The target is a DUF6894 domain-containing protein from Methylobacterium.

Target sequence: MTRYFFNVYDGVSPIDTDGTELSDGQQARREAIRMAGLILMNEGDRLQAGRGWRLEVTDDTGLVLFQLDVQFTEMPGIVTLASDRARAASPRR

Starting nanobody, numbered sequentially along the chain: EVQLVESGGGLVQPGGSLRLSCTASGMFTGYSLYGWYRQAPGNQRELAATIGMFGFTEYADSVKGRFTISRDKNTVYLQMNSLKPEDTAVYYCHLYQYPPGAGAYDYWGQGTQVTVSS

This is the structural model for those sequences.
């Protein structure tokens, strides 16, 4: 078991001071992916207006082991069809 | 087993303020989403505010600008300012918890009464 720290990075550096005990780096990668999905599901407005974010995973020494980068990019001239519907259709629950 | 203990409700005059607190015990690690819901007599329980594990907040339109949700570790707060009679309700603390390798679990507090009357 190793303690891993999950930090969301969006221009400010909040620090996970609690950490999560996981069996190994493979479990840490799966948990990072799952957390990113939960952030999208429950905190989805983070992506509005072209804002991206990064989930960094560190060990207990602060070494960054890997990161996930999440980006929403609106493409000019093509995107008017449903962008407002997609925003309105992101219920939490 | 997770337990949520709420406090801070009471009687207040219109325009007044209250601060609700909710402390969670027995939590597992993993992603957590905290919320305050409210239920007035004869109505369905409705969302007032949520705060995610990483600090993102959402509010019902009826409370925006007046209510502020915040969190310090396993305690979540709801600061309620400029209270109106229509804010009268039982306020419930809520926790969604997503332990690693498990499904979602949701937990509710016992509720705390907020009464705003002239």
């Amino acid at each position: 078991m190793t303690r891993y720290f999950f930090n969301v990075y969006d221009g400010v550096s909040p620090i996970d001071t609690d950490g999560t005990e996981l069996s190994d780096g493979q479990q840490a990668r799966r948990e990072a992916i799952r957390m990113a999905g939960l952030i999208l599901m429950n905190e989805g407005d983070r992506l509005q207006a072209g804002r991206g974010w990064r989930l960094e995973v560190t060990d207990d020494t602060g070494l960054v082991l890997f990161q996930l980068d999440v980006q929403f990019t609106e493409m000019p001239g093509i995107v008017t069809l449903a962008s407002d519907r997609a925003r309105a259709a992101s219920p939490r629950r | 087993e997770v337990q949520l203990v709420e406090s801070g409700g009471g009687l207040v005059q219109p325009g007044g303020s209250l601060r609700l607190s909710c402390t969670a015990s027995g939590m597992f690690t993993g992603y957590s989403l905290y919320g305050w819901y409210r239920q007035a007599p004869g109505n369905q329980r409705e969302l007032a505010a949520t705060i995610g594990m990483f600090g993102f907040t959402e509010y019902a339109d009826s409370v925006k600008g007046r209510f502020t949700i915040s969190r310090d570790k396993n305690t979540v707060y709801l600061q309620m300012n400029s209270l109106k009679p229509e804010d009268t309700a039982v306020y419930y603390c809520h926790l969604y918890q997503y332990p690693p390798g498990a499904g979602a679990y949701d937990y509710w507090g016992q509720g705390t009464q907020v009464t705003v009357s002239s």

All structures and effects on binding come from a model's predictions, and none has been tested at the bench.

The first mutant changes the starting nanobody, our initial template, from Y to I at position 31 and F to L at position 56. Predicted affinity is lower. In the template, Y31 in CDR1 lies against target L38 and N42 and hydrogen-bonds to E43, while F56 in CDR2 covers target E43, D45 and R46. Both replacements are hydrophobic, but neither offers a ring or a hydroxyl. The mutant cannot be placed reliably, so its own contacts are unknown.

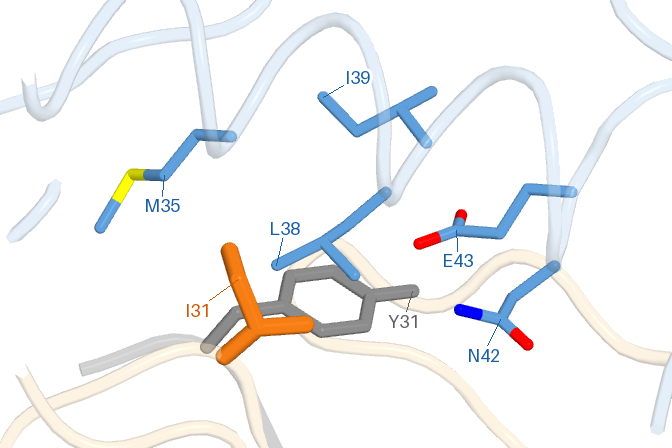
Y to I at position 31, overlaid on the earlier pose near target L38, N42 and E43, with the old side chain gray, the new one orange and target residues blue. Here and below, any dashes link polar atoms that lie close in one sampled model; the description keeps to bonds found in a majority of the models.

Substituting Y to R at position 31, L to A at 33 and G to D at 52 is disfavored by the calculation. Binder L33 normally rests on target N42, and alanine has less reach. Binder G52 grazes target E43, so aspartate there could bring two negative charges together. With no dependable pose, these remain possible explanations.

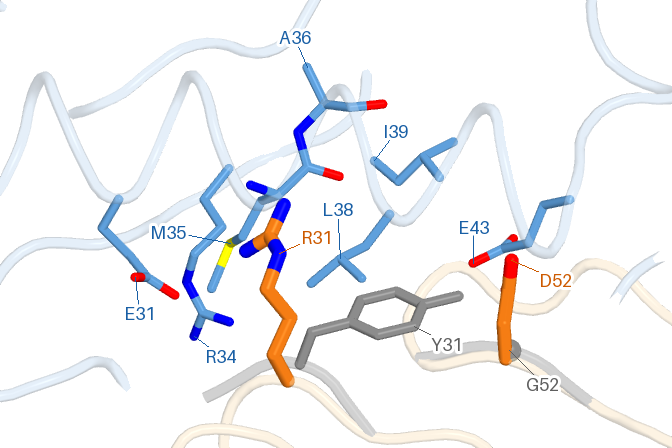
Y to R at position 31 and G to D at 52, overlaid on the earlier pose near target L38, I39 and E43.

With Y to N at position 31 and Y to K at 98, predicted affinity is much lower. The template's Y98, in CDR3, touches target L38 and makes a backbone hydrogen bond with R34. This mutant thus removes both rings that meet target L38, which may be why it finds no well-defined binding mode.

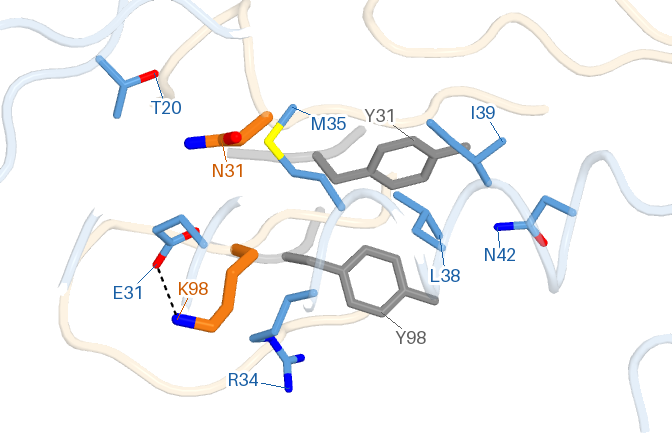
Y to N at position 31 and Y to K at 98, with target R34, L38 and N42.

The combination of T to V at position 29 and P to G at 100 lowers predicted affinity. Binder T29 only brushes target G19 and T20, whereas P100 sits against target L22 and E31. Glycine gives up that packing surface and proline's restraint on the loop, while valine removes a hydroxyl. The pose becomes uncertain, and the two effects cannot be separated.

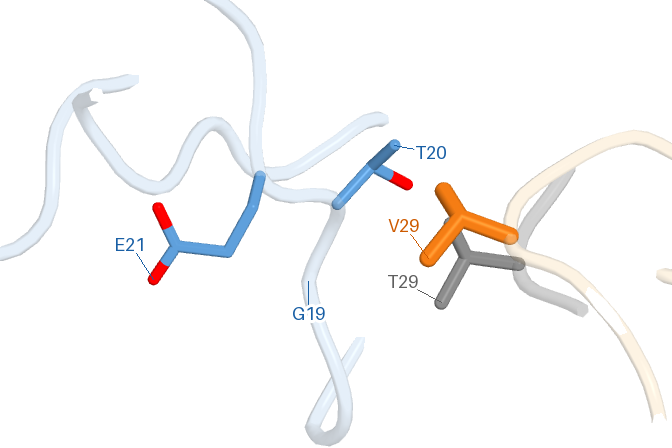
T to V at position 29, overlaid on the earlier pose beside target G19 and T20.

The calculation strongly disfavors Y to D at position 31 together with Y to P at 98. Again both rings against target L38 are gone, and no reliable complex emerges. Aspartate would put a negative charge near target E43, and proline would constrain the backbone where the template hydrogen-bonds to target R34.

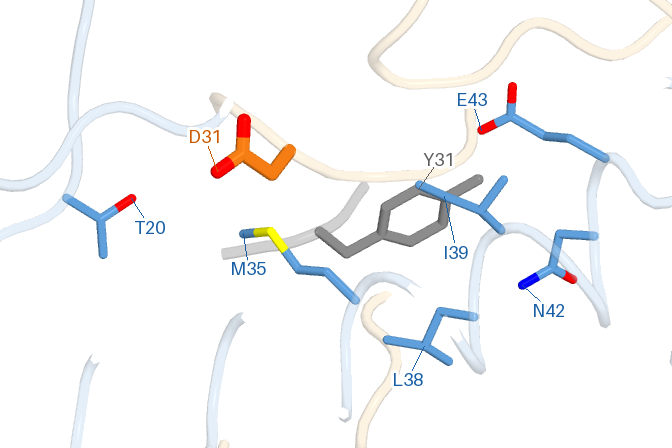
Y to D at position 31, overlaid on the earlier pose near target L38, N42 and E43.

A mutant carrying T to I at position 50, Y to R at 98 and P to F at 99 has lower predicted affinity. Binder T50 has no consistent contact, but Y98 and P99 both make backbone hydrogen bonds with target R34. Changing them together might reshape this stretch of CDR3, although the mutant's pose is too uncertain to show it.

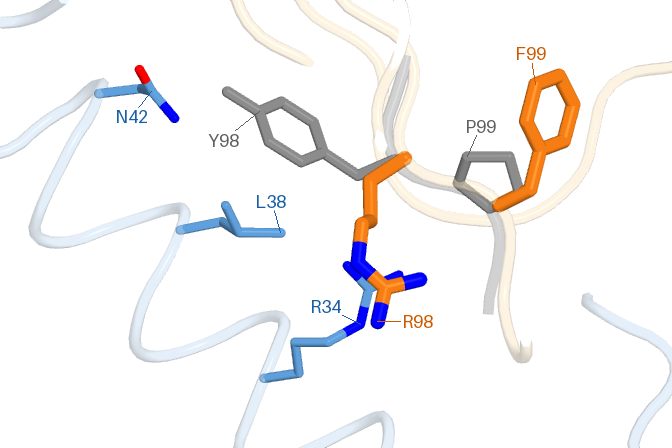
Y to R at position 98 and P to F at 99, overlaid on the earlier pose near target R34 and L38.

Changing T to S at position 29 and F to S at 56 gives higher predicted affinity. Binder S29 skims target G19 and T20 just as threonine did. At position 56, a ring spread across target E43, D45 and R46 gives way to a serine that hydrogen-bonds to E43 through both side chain and backbone. Binder M53 and F54 gain backbone hydrogen bonds to the same glutamate. A small polar residue probably lets CDR2 settle around it, though neither substitution is tested alone. This mutant becomes the template.

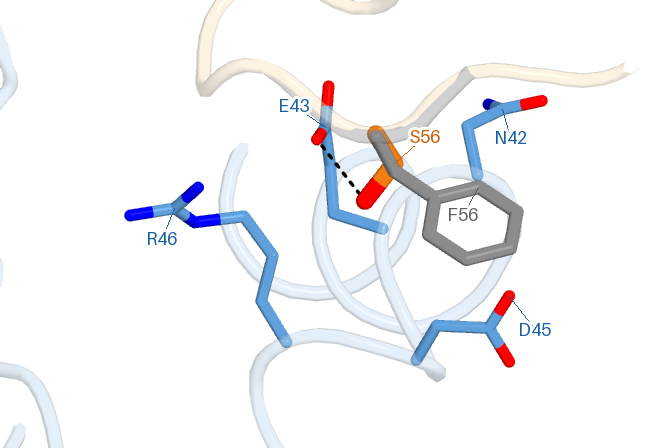
F to S at position 56, with the old binder overlaid on the new pose near target E43, D45 and R46.

Reverting S to F at position 56 while changing P to A at 100 makes predicted affinity much lower. The mutant surrenders the hydroxyl that bonds to target E43 and the proline ring that meets target T20, L22 and E31. Weakening two separate parts of the interface could explain why no convincing pose remains.

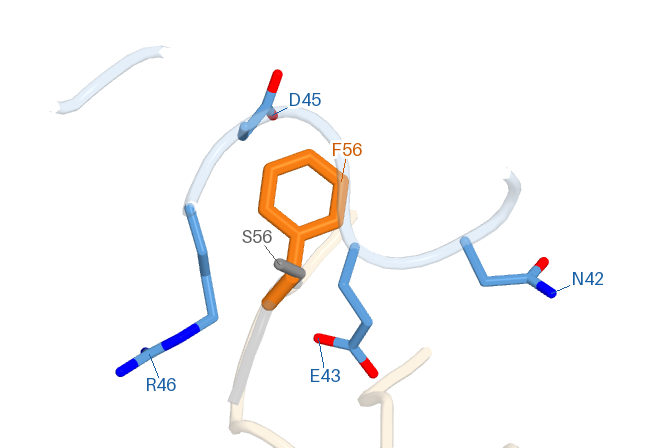
S to F at position 56, overlaid on the earlier pose near target E43, D45 and R46.

Predicted affinity is essentially unchanged by F to L at position 28 with Y to R at 98. Neither residue at binder position 28 makes a lasting contact. R98 lies against target R34 and L38 as tyrosine did, despite bringing its positive charge near R34. Its long carbon chain may stand in for the ring, so position 98 need not be aromatic. The template is kept.

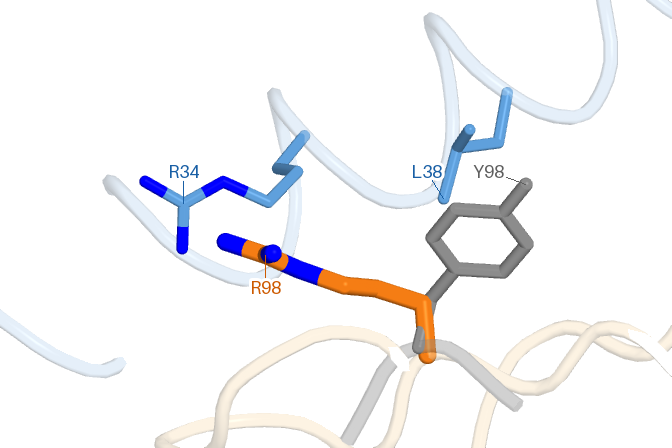
Y to R at position 98, with target R34 and L38.

The substitutions F to M at position 54, Y to W at 96 and Y to F at 98 are together favored by the calculation. Binder F54 touched target V8, S13, I39 and E43. M54 keeps I39 and E43 and reaches D10, R46 and W53, suggesting that a flexible chain fits this partly hydrophobic recess well. Its neighbor M53 takes over target V8 and S13. Binder F98 retains target L38, and position 96 has no regular contact before or after. The credit cannot be divided, and all three substitutions enter the template.

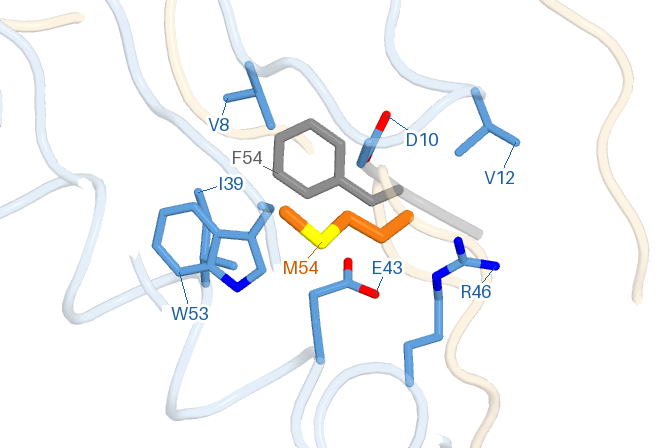
F to M at position 54, with target D10, I39, E43, R46 and W53.

Introducing M to Y at position 54 and S to R at 56 sharply lowers predicted affinity. Both enlarge CDR2 where it grips target E43. Arginine might seem a good partner for that acid, but it replaces a compact hydrogen bond, while tyrosine replaces the pliable chain that reached target W53. Crowding is plausible, though no trustworthy pose is available to confirm it.

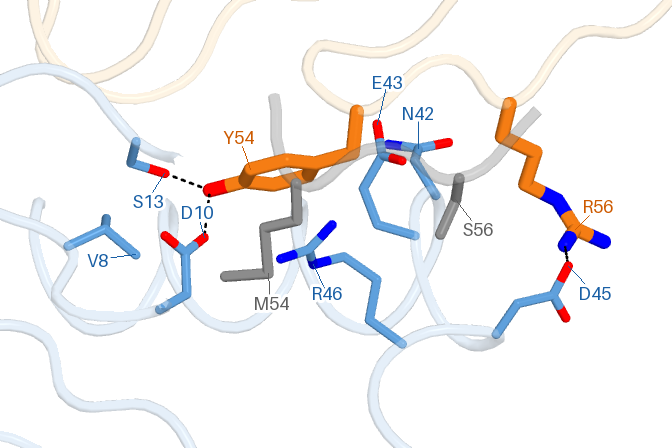
M to Y at position 54 and S to R at 56, with target D10, E43, D45 and R46.

For L to V at position 33 with P to R at 99, predicted affinity is much higher. Binder V33 rests on target N42, which leucine by now scarcely touched. R99 makes no persistent contact, and the backbone hydrogen bonds from binder positions 99, 102 and 103 to target R34 disappear. Meanwhile, binder S29 gains contact with target D16 and hydrogen bonds to D18. The benefit may therefore be indirect, arising from how the loops sit. Both substitutions are carried forward in the new template.

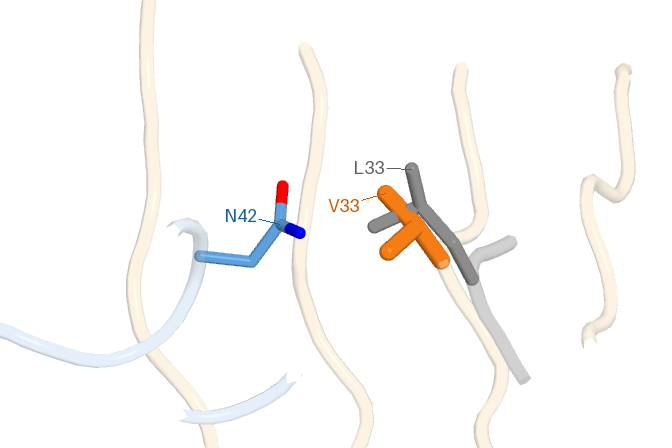
L to V at position 33, beside target N42.

Pairing Y to E at position 31 with G to K at 55 is disfavored by the calculation. In the current template, Y31 spans target M35, L38, I39, N42 and E43. Glutamate keeps only I39 and E43, and trades a hydrogen bond to the latter for an encounter between like charges. Binder K55 merely grazes target V12 and E43, and binder S29 loses its hold on target D18.

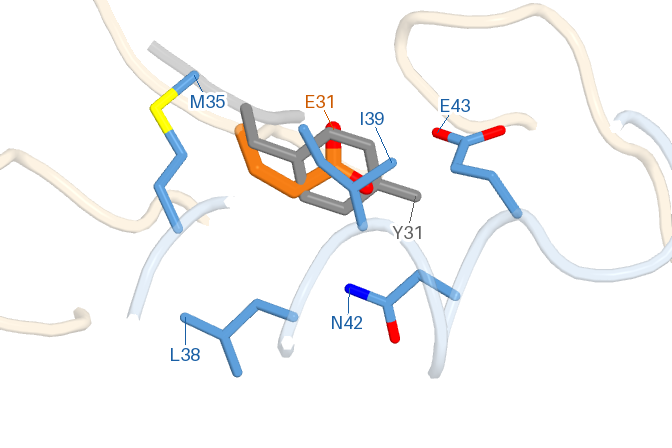
Y to E at position 31, with target M35, L38, I39, N42 and E43.

When Y to E at position 31 is combined with S to K at 56, predicted affinity is far lower. Binder E31 hydrogen-bonds to target N42 but again sits near the negative E43. K56 forms a salt bridge with target D45, at the price of serine's side-chain bond to E43, and binder S29 again lets go of target D18. An added salt bridge need not repay the contacts lost around it.

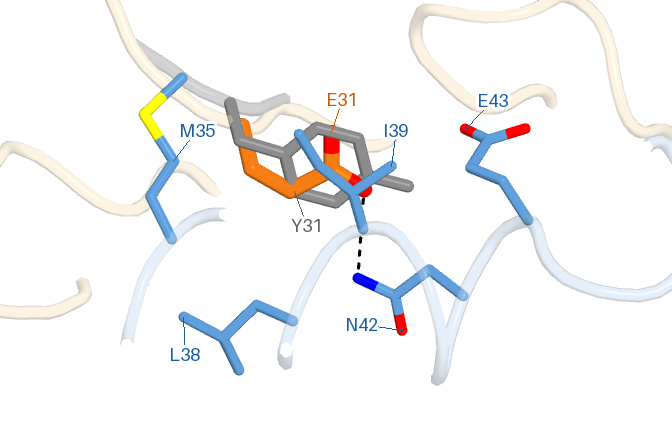
Y to E at position 31, facing target L38, I39, N42 and E43.

M to Y at position 54 with P to L at 100 yields lower predicted affinity. Binder Y54 keeps target I39 and E43 and gains V8, but loses methionine's contacts with D10, R46 and W53. The template's P100 packs against target F6 and M35, with a backbone hydrogen bond to T20. Leucine preserves the packing but not that bond. Binder S29 also loses hydrogen bonds to target D16 and D18.

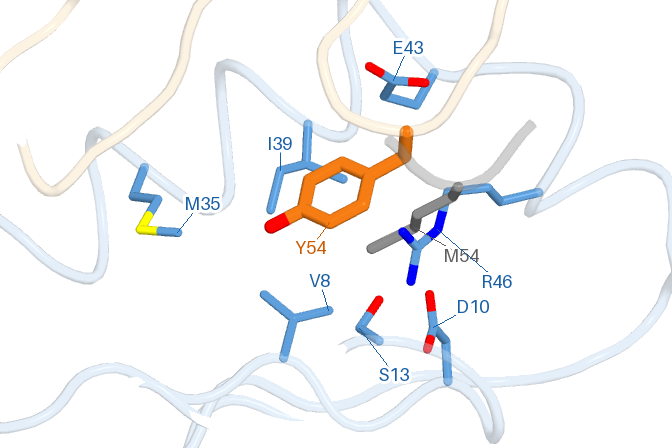
M to Y at position 54, with target V8, D10, I39, E43 and R46.

The calculation also disfavors M to Y at position 54 with P to Y at 100. Binder Y54 again misses target W53. Like leucine, Y100 touches target F6, T20, E31 and M35 without the backbone bond to T20, and binder S29 loses its bonds to target D18. Extra bulk at position 100 brings no rescue, but the shared Y54 could account for both results.

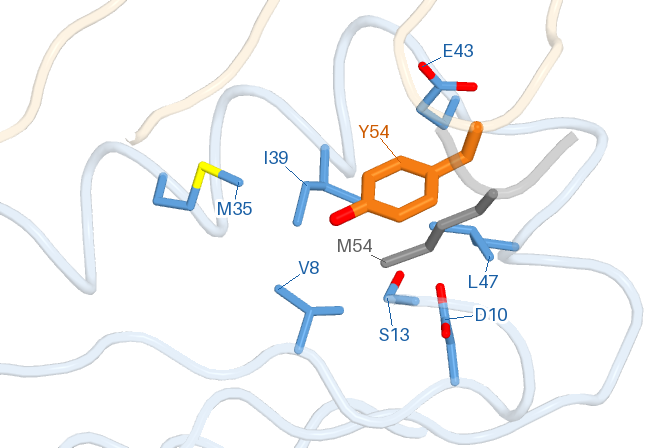
M to Y at position 54, with target V8, D10, I39 and E43.

With Y to Q at position 31 and M to F at 53, predicted affinity is much lower. The binder shifts on the target. Its Q31 leaves the helix that tyrosine covered and meets target V8 and S13, the former partners of binder M53. F53 moves onto target D10, I39, E43 and W53, while binder M54 loses target I39 and its backbone bond to E43. New hydrogen bonds form, but apparently do not compensate for the disrupted arrangement.

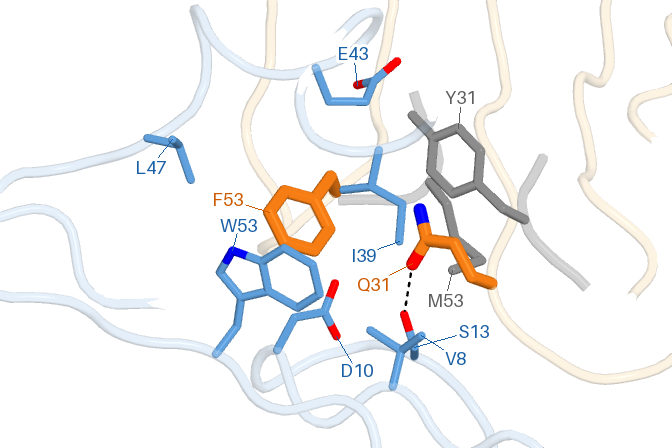
M to F at position 53 and Y to Q at 31, with target V8, D10, S13, I39, E43 and W53.

Three adjacent substitutions, G to A at position 52, M to Q at 53 and M to L at 54, leave predicted affinity about the same. Binder A52 remains peripheral. Q53 exchanges packing on target V8 and S13 for a hydrogen bond to S13, and L54 keeps all of methionine's partners while adding V8. Both retain their backbone bonds to target E43, which may explain the tolerance. The template stays as it is.

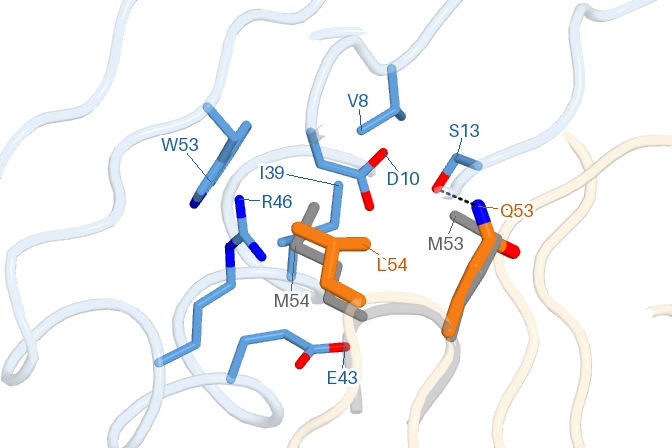
M to L at position 54 and M to Q at 53, with target V8, S13, I39, E43 and W53.

The set of S to I at position 29, F to N at 98 and P to R at 100 is strongly disfavored by the calculation. Isoleucine cannot reproduce serine's hydrogen bonds to target D16 and D18, and only brushes T20. Binder N98 keeps just target L38, where phenylalanine also covered R34 and M35. R100 gains a salt bridge with target D16 and a hydrogen bond to T20, but loses M35. The combined losses probably outweigh these polar gains.

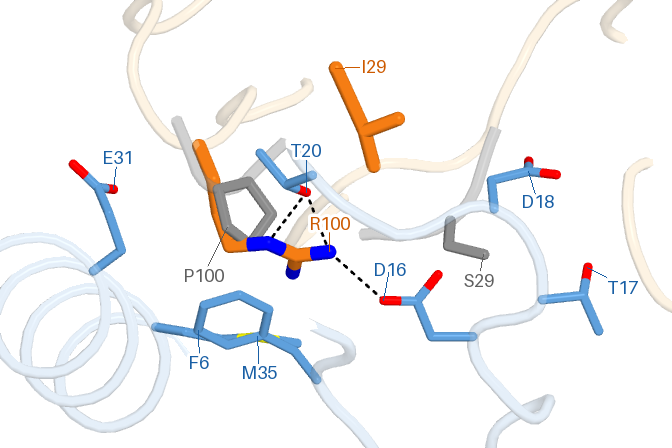
P to R at position 100 and S to I at 29, with target D16, D18, T20 and M35.

The best design is the template that acquired V33 and R99, and it also carries S29, M54, S56, W96 and F98. Its modelled interface is well defined, and its predicted affinity is much higher than that of the starting nanobody.

Final sequence: EVQLVESGGGLVQPGGSLRLSCTASGMFSGYSVYGWYRQAPGNQRELAATIGMMGSTEYADSVKGRFTISRDKNTVYLQMNSLKPEDTAVYYCHLWQFRPGAGAYDYWGQGTQVTVSS

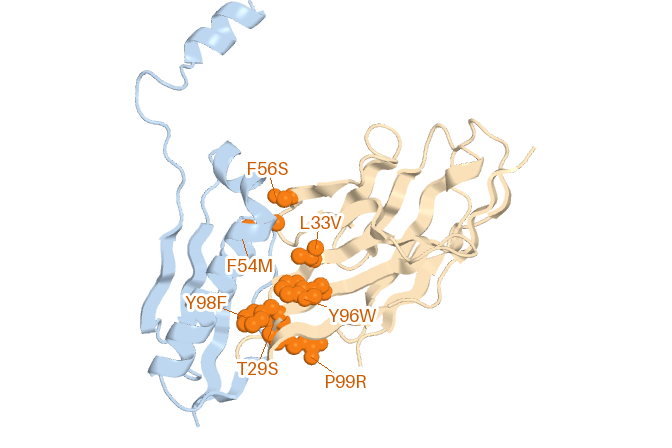
The final complex, with the target pale blue, the binder pale orange and side chains that differ from the start as orange spheres.

The predictions favor a binder that covers the target helix from R34 to N42 and surrounds target E43 with hydrogen bonds. Binder Y31 does both, and every mutant replacing it is disfavored, although each also has other substitutions. Binder V33, W96 and F98 complete the packing on that helix, with arginine tolerated at position 98 in one mutant.

In CDR2, the favored pattern is a small hydroxyl-bearing residue at position 56 and methionine or leucine at 54, reaching target I39 and W53, with the backbone of positions 53, 54 and 56 bonded to target E43. Elsewhere, the calculation favors keeping binder S29 beside target D16 and D18, and binder P100 against target F6 and M35.

The combinations to avoid, on these predictions, include an acid at binder position 31, tyrosine at 54, a large side chain at 56 or the loss of proline at 100. New salt bridges to target D16 or D45 do not rescue mutants that give up the existing packing and hydrogen bonds.